Q: What is the target?

A: TusB, a sulfurtransferase complex subunit from Gammaproteobacteria. Its site combines a helical face with a neighbouring strand.

Q: Here is the target sequence: MNTLHLLNKSPFLGNTFDTVLAFIHEHDGILLTGDAVYALQPNTVFLMKIKQLPVTIYALNEDMTARAIDSTSHDIKIVDYSAFVRLCTEYKKVVTWS

And the starting nanobody, numbered sequentially along its chain: QVQLQESGGGLVQAGGSLRLSCAASGSTSGIFIMGWYRQAPGKQRELVAVIYDGRISYADSVKGRFTISRDNAKNTVYLQMDSLRPEDTAVYYCNALQNGEEVEVYWGQGTQVTVSS

Folding the sequences together gives this model.
């Protein structure tokens, strides 16, 4: 099953991020929104973990810009809201992790 | 299983205002995105405004002039359109995405907005 996992909470709060990683399957996607974009900060354990995943990683540009988060990784697809809505139609299911 | 009904379109002079409404009815549990698109003659349908989990985004062309809001109790989304320009002339469509066995996409029939110069 192709699932898009939407994360909106900081990886520094609780263990939700690690729980999501445990349920990820190949062909899933992860979309980082809100405070979840802090996972993209350089040299963090979280960035290292997401780069090893066999899935597509997306990040919402508006949330990155609002938090002054830059990504130089070619493995992270930066999307605007229009592309975000389109992604939700391209996956069979969307799961929001809070 | 979700029906979307738009209302509030019409003819207005440039600089004027309109308020569009979109009521969702039927089996509405699991709707997680609602928004507005528009399609002008000879153009592709484009996103105007969207609400996801209380978060709002607008197309650059309408920022500062249009306001989207949602009344969750009524499953209704609104688009307040101020400082209208002739280039805002289009059919406006309500859109909703619903989680179920798979993501389902719903569109309203559209409402015409015509802005005269």
């Amino acid at each position: 099953m192709n699932t898009l996992h939407l994360l909106n909470k900081s990886p520094f709060l609780g263990n939700t991020f690690d729980t999501v990683l445990a349920f990820i399957h190949e062909h899933d996607g992860i979309l980082l929104t809100g405070d979840a974009v802090y996972a993209l900060q350089p040299n963090t354990v979280f960035l290292m973990k997401i780069k090893q995943l066999p899935v597509t990683i997306y990040a919402l540009n508006e949330d990155m810009t609002a938090r002054a988060i830059d990504s130089t990784s070619h493995d992270i697809k930066i999307v605007d809201y229009s592309a975000f809505v389109r992604l939700c139609t391209e996956y069979k299911k969307v799961v929001t992790w809070s | 299983q979700v029906q979307l009904q738009e209302s509030g379109g019409g003819l207005v002079q440039a600089g004027g205002s309109l308020r569009l409404s979109c009521a969702a009815s039927g089996s509405t549990s699991g709707i997680f995105i609602m928004g507005w698109y528009r399609q002008a003659p000879g153009k592709q349908r484009e996103l105007v405004a969207v609400i996801y989990d209380g978060r709002i985004s607008y197309a650059d062309s309408v920022k500062g002039r249009f306001t989207i809001s949602r009344d969750n109790a009524k499953n209704t989304v609104y688009l307040q359109m101020d400082s209208l320009r002739p280039e805002d002339t289009a059919v406006y469509y309500c859109n909703a995405l619903q989680n179920g066995e798979e993501v389902e996409v719903y569109w309203g029939q559209g409402t015409q907005v015509t802005v005269s110069s």

How do they meet?

A: The binder's CDR1 and CDR2 loops cover target Tyr81, Phe84 and Val85, while CDR3 runs along target Lys92 to Val94. All structures and binding changes here are computed, not measured. Each step mutates the baseline, the best binder so far.

Q: S57T+E102Y changes Ser57, which touches target Tyr81, and Glu102, which touches target Lys92. Is it a weaker or stronger partner?

A: Weaker, the predictions suggest, so the baseline stays. The variant cannot be placed reliably, leaving no contacts to explain why.

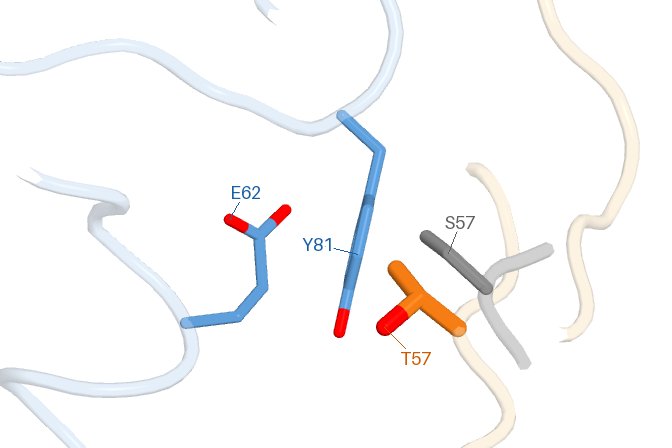
S57T near target Glu62 and Tyr81, with the old side chain gray, the new orange and target residues blue. These views use one predicted model apiece and draw its polar contacts as dashes; the text follows the consensus of the predictions, so the two can differ.

Q: In Y52R+V103I, Tyr52 starts against target Leu6 and Phe84. Val103 touches target Lys93 and Val94 and pairs backbones with Lys92. Does this outperform the baseline?

A: No, it is predicted to underperform and is dropped. Its placement is uncertain, but arginine's charge may suit that hydrophobic patch poorly.

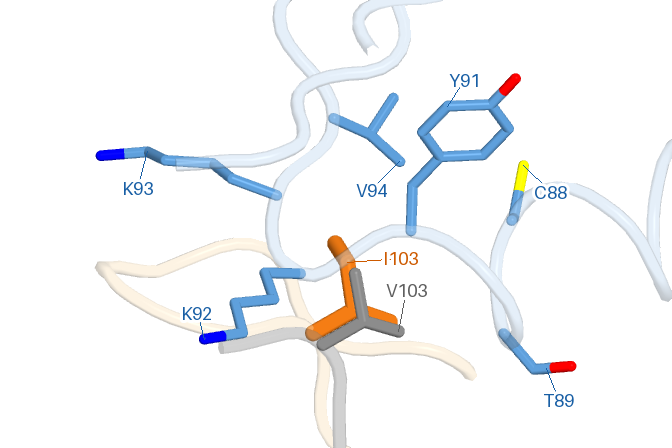
V103I overlaid on the earlier pose, near target Lys92, Lys93 and Val94.

Q: R55Y+S57H replaces Arg55, salt-bridged to target Asp63, and Ser57, beside target Tyr81. What does it do to the complex's strength?

A: Nothing notable is predicted, so the baseline stands. Tyr55 has no stable contact, His57 still meets target Tyr81, and binder Asp53 gains a hydrogen bond to target Ser98. The salt bridge seems dispensable, or its loss is offset.

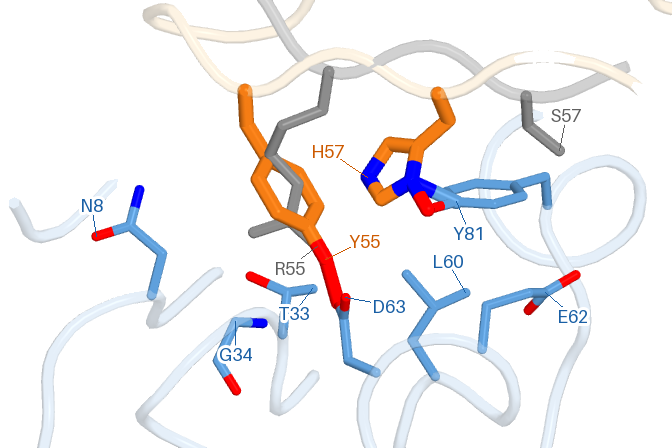
R55Y+S57H near target Asp63 and Tyr81.

Q: I33L+L97R alters Ile33, on target Phe84 and Val85, and Leu97, on target Val85, Cys88 and Thr89. I need at least the baseline's binding. Does it clear that bar?

A: No, it is predicted to fall short. No dependable arrangement emerges, though a charge against this largely nonpolar helix face could be costly.

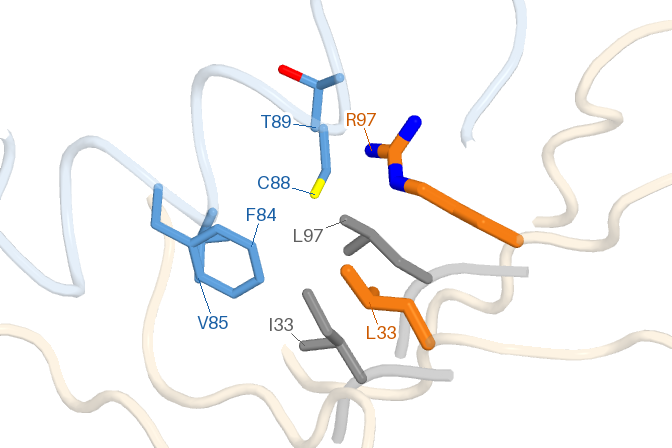
I33L+L97R near target Phe84, Val85, Cys88 and Thr89.

Q: V50A+N99G changes Val50, against target Tyr81, and Asn99, which touches target Val94 and hydrogen-bonds to its backbone. Is affinity enhanced?

A: No, predicted affinity is diminished. The geometry is unclear, but both mutations remove side-chain atoms that made contacts, a plausible cost.

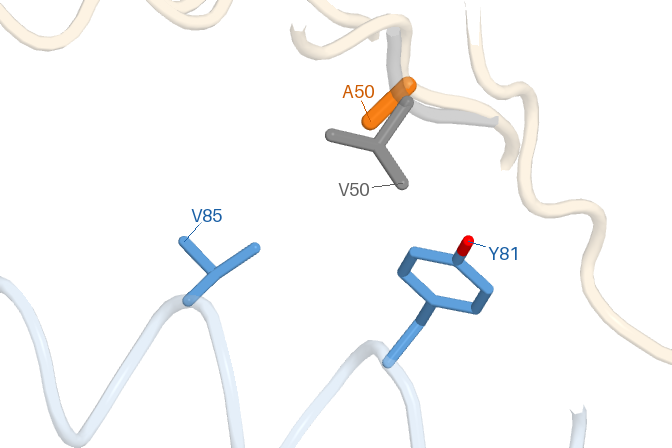
V50A overlaid on the earlier pose, near target Tyr81 and Val85.

Q: In F32L+G100S, Phe32 rests on target Cys88 and Val94, while Gly100 grazes target Lys93. Is this partner weaker or stronger?

A: Weaker, as modelled, so the starting design remains the baseline. Leucine may cover less surface, or serine restrict the loop, but no trustworthy structure settles it.

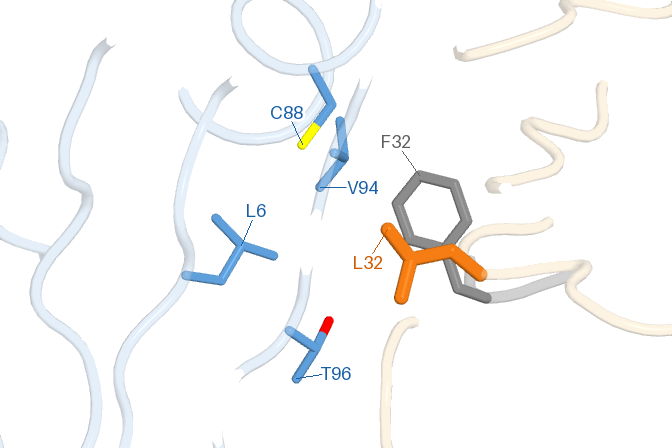
F32L near target Leu6, Cys88 and Val94.

Q: I33L+E102Y revisits Ile33, on target Phe84 and Val85, and Glu102, on target Lys92. Is it fair to say this outperforms the baseline?

A: Yes, by a large predicted margin, and it becomes the baseline. The binder shifts: Leu33 meets target Tyr81 and Phe84, and Tyr102 lies against target Lys93 and Val95. Binder Phe32 moves from target Cys88 and Val94 to Leu6, and binder Tyr52 gains a hydrogen bond to target Thr33.

Both mutations appeared earlier in losing pairs. Perhaps their partners masked a benefit, or the new fit across helix and strand needs both.

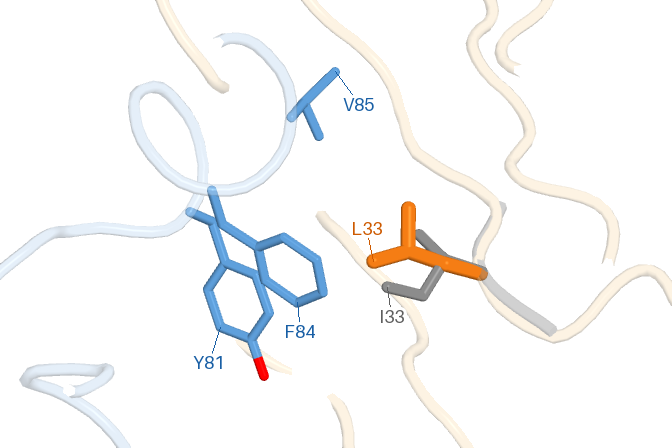
I33L near target Tyr81, Phe84 and Val85, with the earlier binder overlaid on the variant's pose.

Q: R55M+L97F changes Arg55, still salt-bridged to target Asp63, and Leu97, now on target Phe84 and Val85. What happens to the complex?

A: It is predicted to weaken greatly, with no clear binding mode. Losing the bridge was tolerated earlier, so crowding by Phe97 is a suspect, although the binder has since shifted.

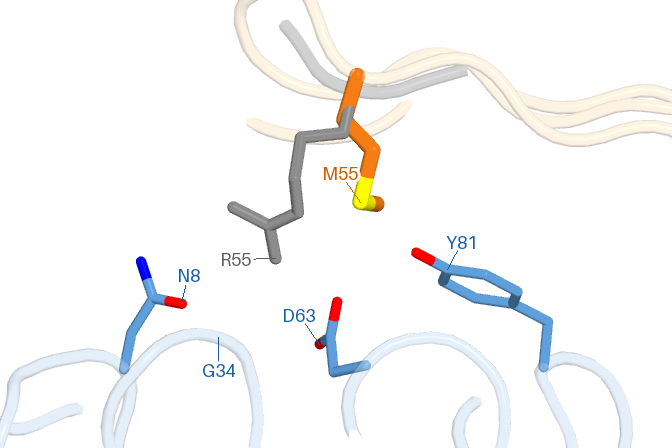
R55M overlaid on the earlier pose, near target Asp63 and Tyr81.

Q: L33Y+R55T replaces Leu33, on target Tyr81 and Phe84, and the same bridging Arg55. Does it at least match the baseline?

A: Yes, it is predicted to surpass it, and both mutations carry forward. Tyr33 spans target Tyr81, Phe84 and Val85, while Thr55 makes no lasting contact. Binder Tyr37 gains a hydrogen bond to target Tyr81's backbone, and binder Leu97 leaves target Val85. The broad ring may cover the helix well enough to outweigh the lost bridge.

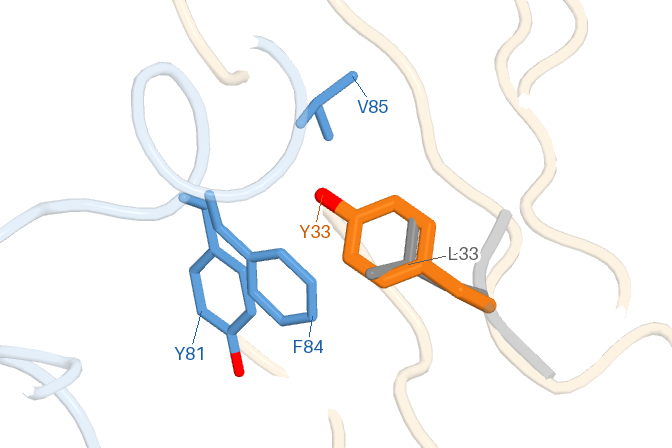
L33Y near target Tyr81, Phe84 and Val85.

Q: Y33I+Y52V exchanges that helix-covering Tyr33 and also Tyr52, which touches target Thr33, Tyr81 and Phe84 and hydrogen-bonds to the threonine. Does affinity rise?

A: No, computed affinity drops sharply. The new contacts are uncertain, but short branched side chains probably cannot fill the space of two rings.

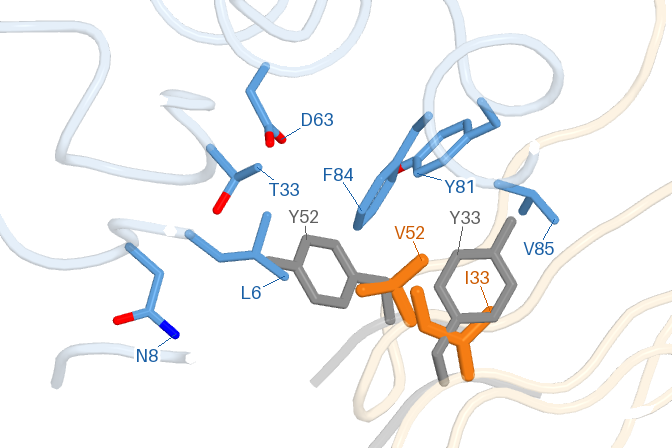
Y33I+Y52V near target Thr33, Tyr81, Phe84 and Val85.

Q: S57V+L97W changes Ser57, on target Tyr81, and Leu97, on target Phe84. Weaker or stronger?

A: Far weaker, by prediction, and without a convincing placement. Tryptophan may be too bulky against the helix, though Val57 could share the blame.

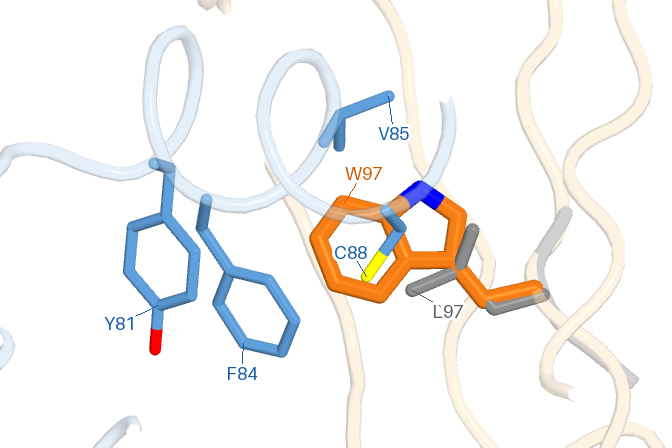
L97W overlaid on the earlier pose, near target Phe84, Val85 and Cys88.

Q: V50T+Y52M alters Val50, on target Tyr81, and Tyr52, on target Thr33, Tyr81 and Phe84. Does it outperform the baseline?

A: No, it is expected to underperform badly. Both replacements keep those neighbours, but the hydrogen bond to target Thr33 disappears. Binder Tyr37 loses its bond to target Tyr81, and binder Phe32 leaves target Leu6. Flexible methionine or polar threonine may support the surrounding interface less well.

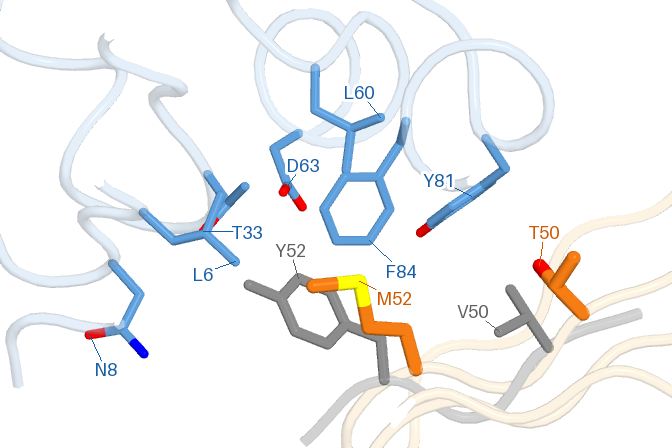
V50T+Y52M near target Thr33, Tyr81 and Phe84.

Q: F32L+Y52W replaces Phe32, on target Leu6, and Tyr52, bonded to target Thr33. What does that do to binding strength?

A: It weakens it greatly in the prediction, leaving the orientation unresolved. Tryptophan is aromatic, but its larger shape may not fit tyrosine's place. F32L has also lost before, so either could be responsible.

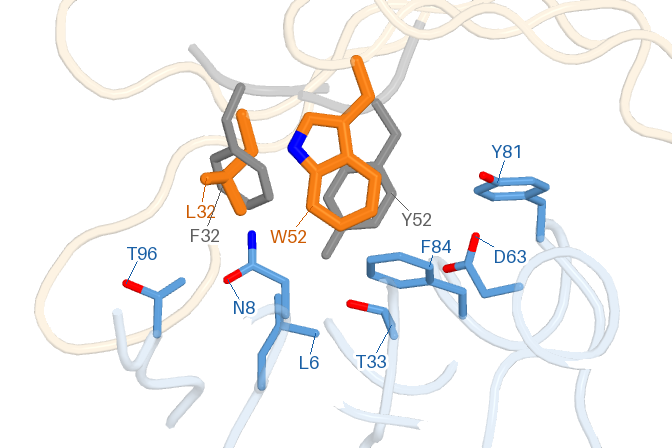
F32L+Y52W overlaid on the earlier pose, near target Leu6, Thr33 and Phe84.

Q: S57L+V103F changes Ser57, on target Tyr81, and Val103, which now touches target Val94 and pairs backbones with it. Does it reach the baseline's level?

A: No, it is predicted to fall far short. No reliable complex emerges; the added bulk may obstruct backbone pairing or crowd target Tyr81.

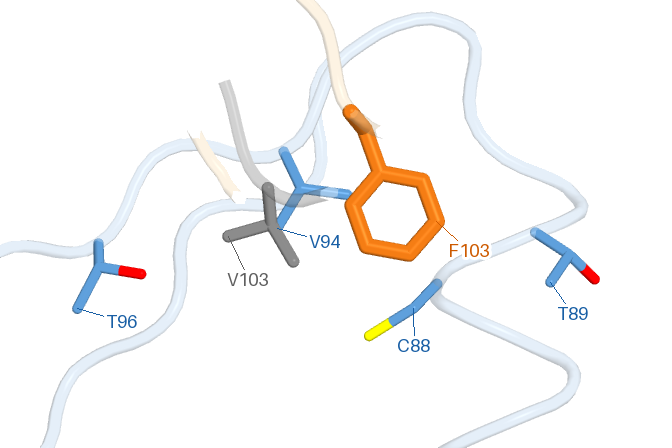
V103F near target Cys88, Val94 and Thr96.

Q: V50D+L97I alters Val50, on target Tyr81, and Leu97, on target Phe84. Is affinity enhanced?

A: No, modelled affinity is greatly diminished, and the contacts are uncertain. Burying aspartate against an aromatic ring is probably costly, and isoleucine's different branching may contribute.

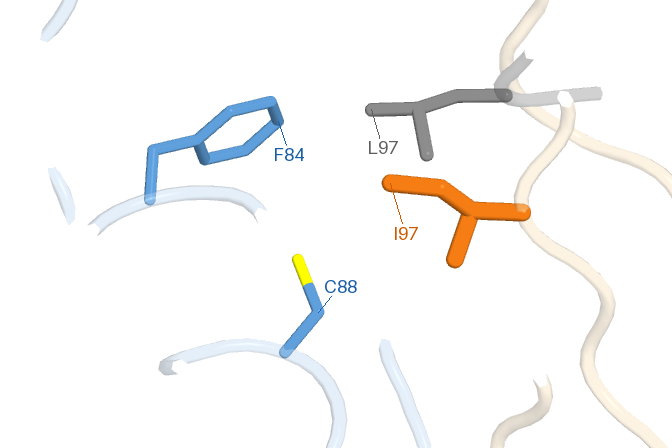
L97I near target Phe84 and Cys88.

Q: Y52F+Y102E changes Tyr52, hydrogen-bonded to target Thr33, and Tyr102, which lies along target Lys93 to Val95 and hydrogen-bonds to the lysine. A weaker or stronger partner?

A: Weaker, the predictions indicate. Phe52 keeps its packing and adds target Leu60, but cannot make the hydrogen bond. Glu102 touches only target Lys93. Both the missing hydroxyl and the reduced strand coverage could matter.

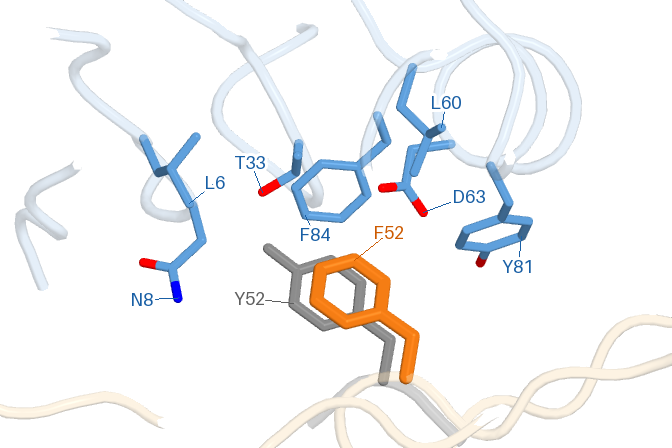
Y52F near target Thr33, Leu60, Tyr81 and Phe84.

Q: D53R+S57T replaces Asp53, hydrogen-bonded to target Asn8, and Ser57, on target Tyr81. Does this outperform the baseline?

A: Yes, it is predicted to, and becomes the baseline. Arg53 rests against target Asn8 and hydrogen-bonds to target Thr96, which loses its bond to binder Asn99 but gains contact with binder Val103. Thr57 stays on target Tyr81. Arginine's reach to the strand may help, though its effect is not isolated.

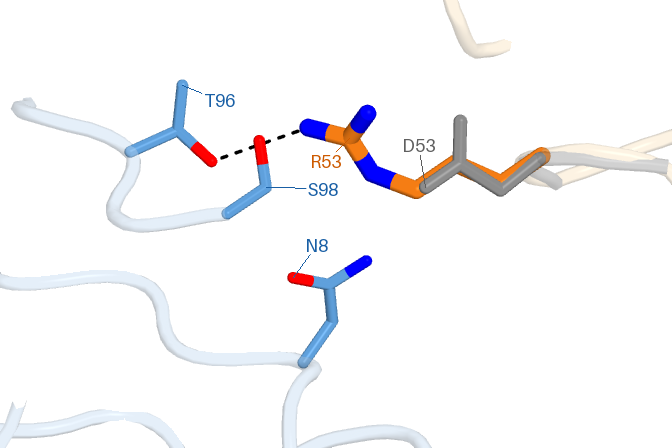
D53R near target Asn8, Thr96 and Ser98.

Q: Y52V+T57I changes Tyr52, on target Thr33, Tyr81 and Phe84, and Thr57, also on target Tyr81. How does the complex respond?

A: It is computed to weaken greatly. Both new residues touch only target Tyr81, which loses contact with binder Val50 and its bond to binder Tyr37. Valine seems too short to span the patch that tyrosine covers.

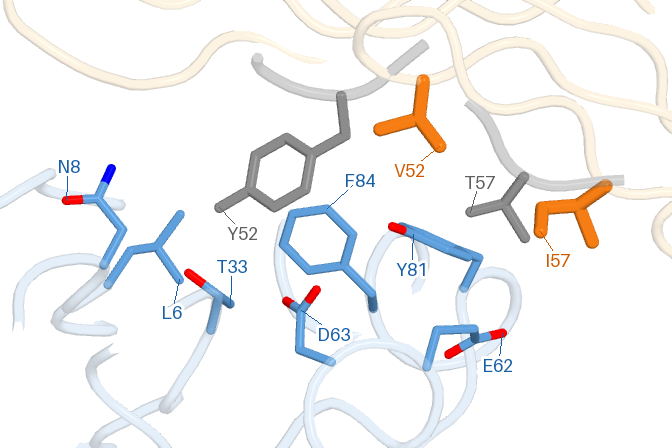
Y52V+T57I near target Thr33, Tyr81 and Phe84.

Q: N95I+Y102D alters Asn95, which just brushes target Val85, and Tyr102, along target Lys93 to Val95. Does it clear the baseline's bar?

A: No, predicted binding falls far short. Ile95 settles against target Val85, but binder Trp107 loses that contact. Asp102 touches target Lys93 and bonds to target Val94's backbone, while binder Arg53 loses its bond to target Thr96. The gains apparently cannot replace the ring's packing and these other losses.

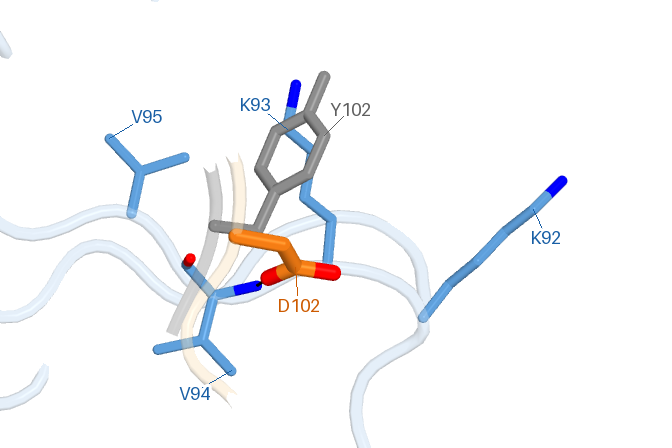
Y102D near target Lys93, Val94 and Val95.

Q: Which design is best overall?

A: The one carrying I33Y+D53R+R55T+S57T+E102Y, predicted to bind far better than the start, with a confidently modelled interface.

Its sequence is: QVQLQESGGGLVQAGGSLRLSCAASGSTSGIFYMGWYRQAPGKQRELVAVIYRGTITYADSVKGRFTISRDNAKNTVYLQMDSLRPEDTAVYYCNALQNGEYVEVYWGQGTQVTVSS

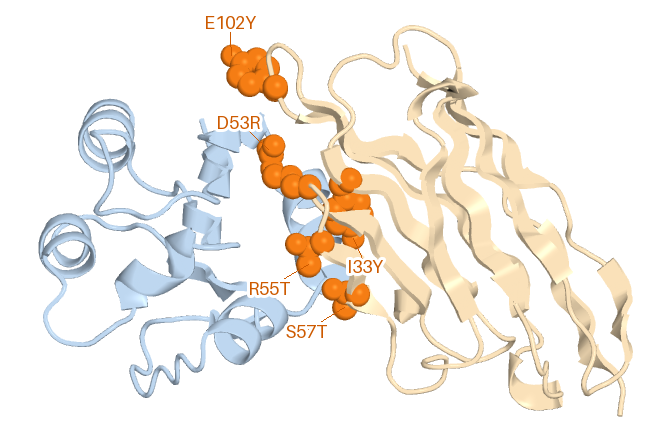
The final complex, with the target pale blue, the binder pale orange and side chains that differ from the start as orange spheres.

Q: What does this target want from a binder?

A: The predictions favor tyrosines at binder positions 33 and 52 over target Tyr81 and Phe84, with Tyr52 also bonding to target Thr33. Along the target strand, they favor Tyr102's ring, compact Val103 for backbone pairing, and a long hydrogen-bond donor at 53. Binder Phe32, Val50 and Leu97 supply hydrophobic support, threonine fits at 57, and 55 needs no salt bridge.

They disfavor replacing Tyr52, extra bulk at 97 or 103, smaller or polar residues at 50, and acidic ones at 102. Because mutations came in pairs, each preference is an inference, and a mutation that loses with one partner may gain with another.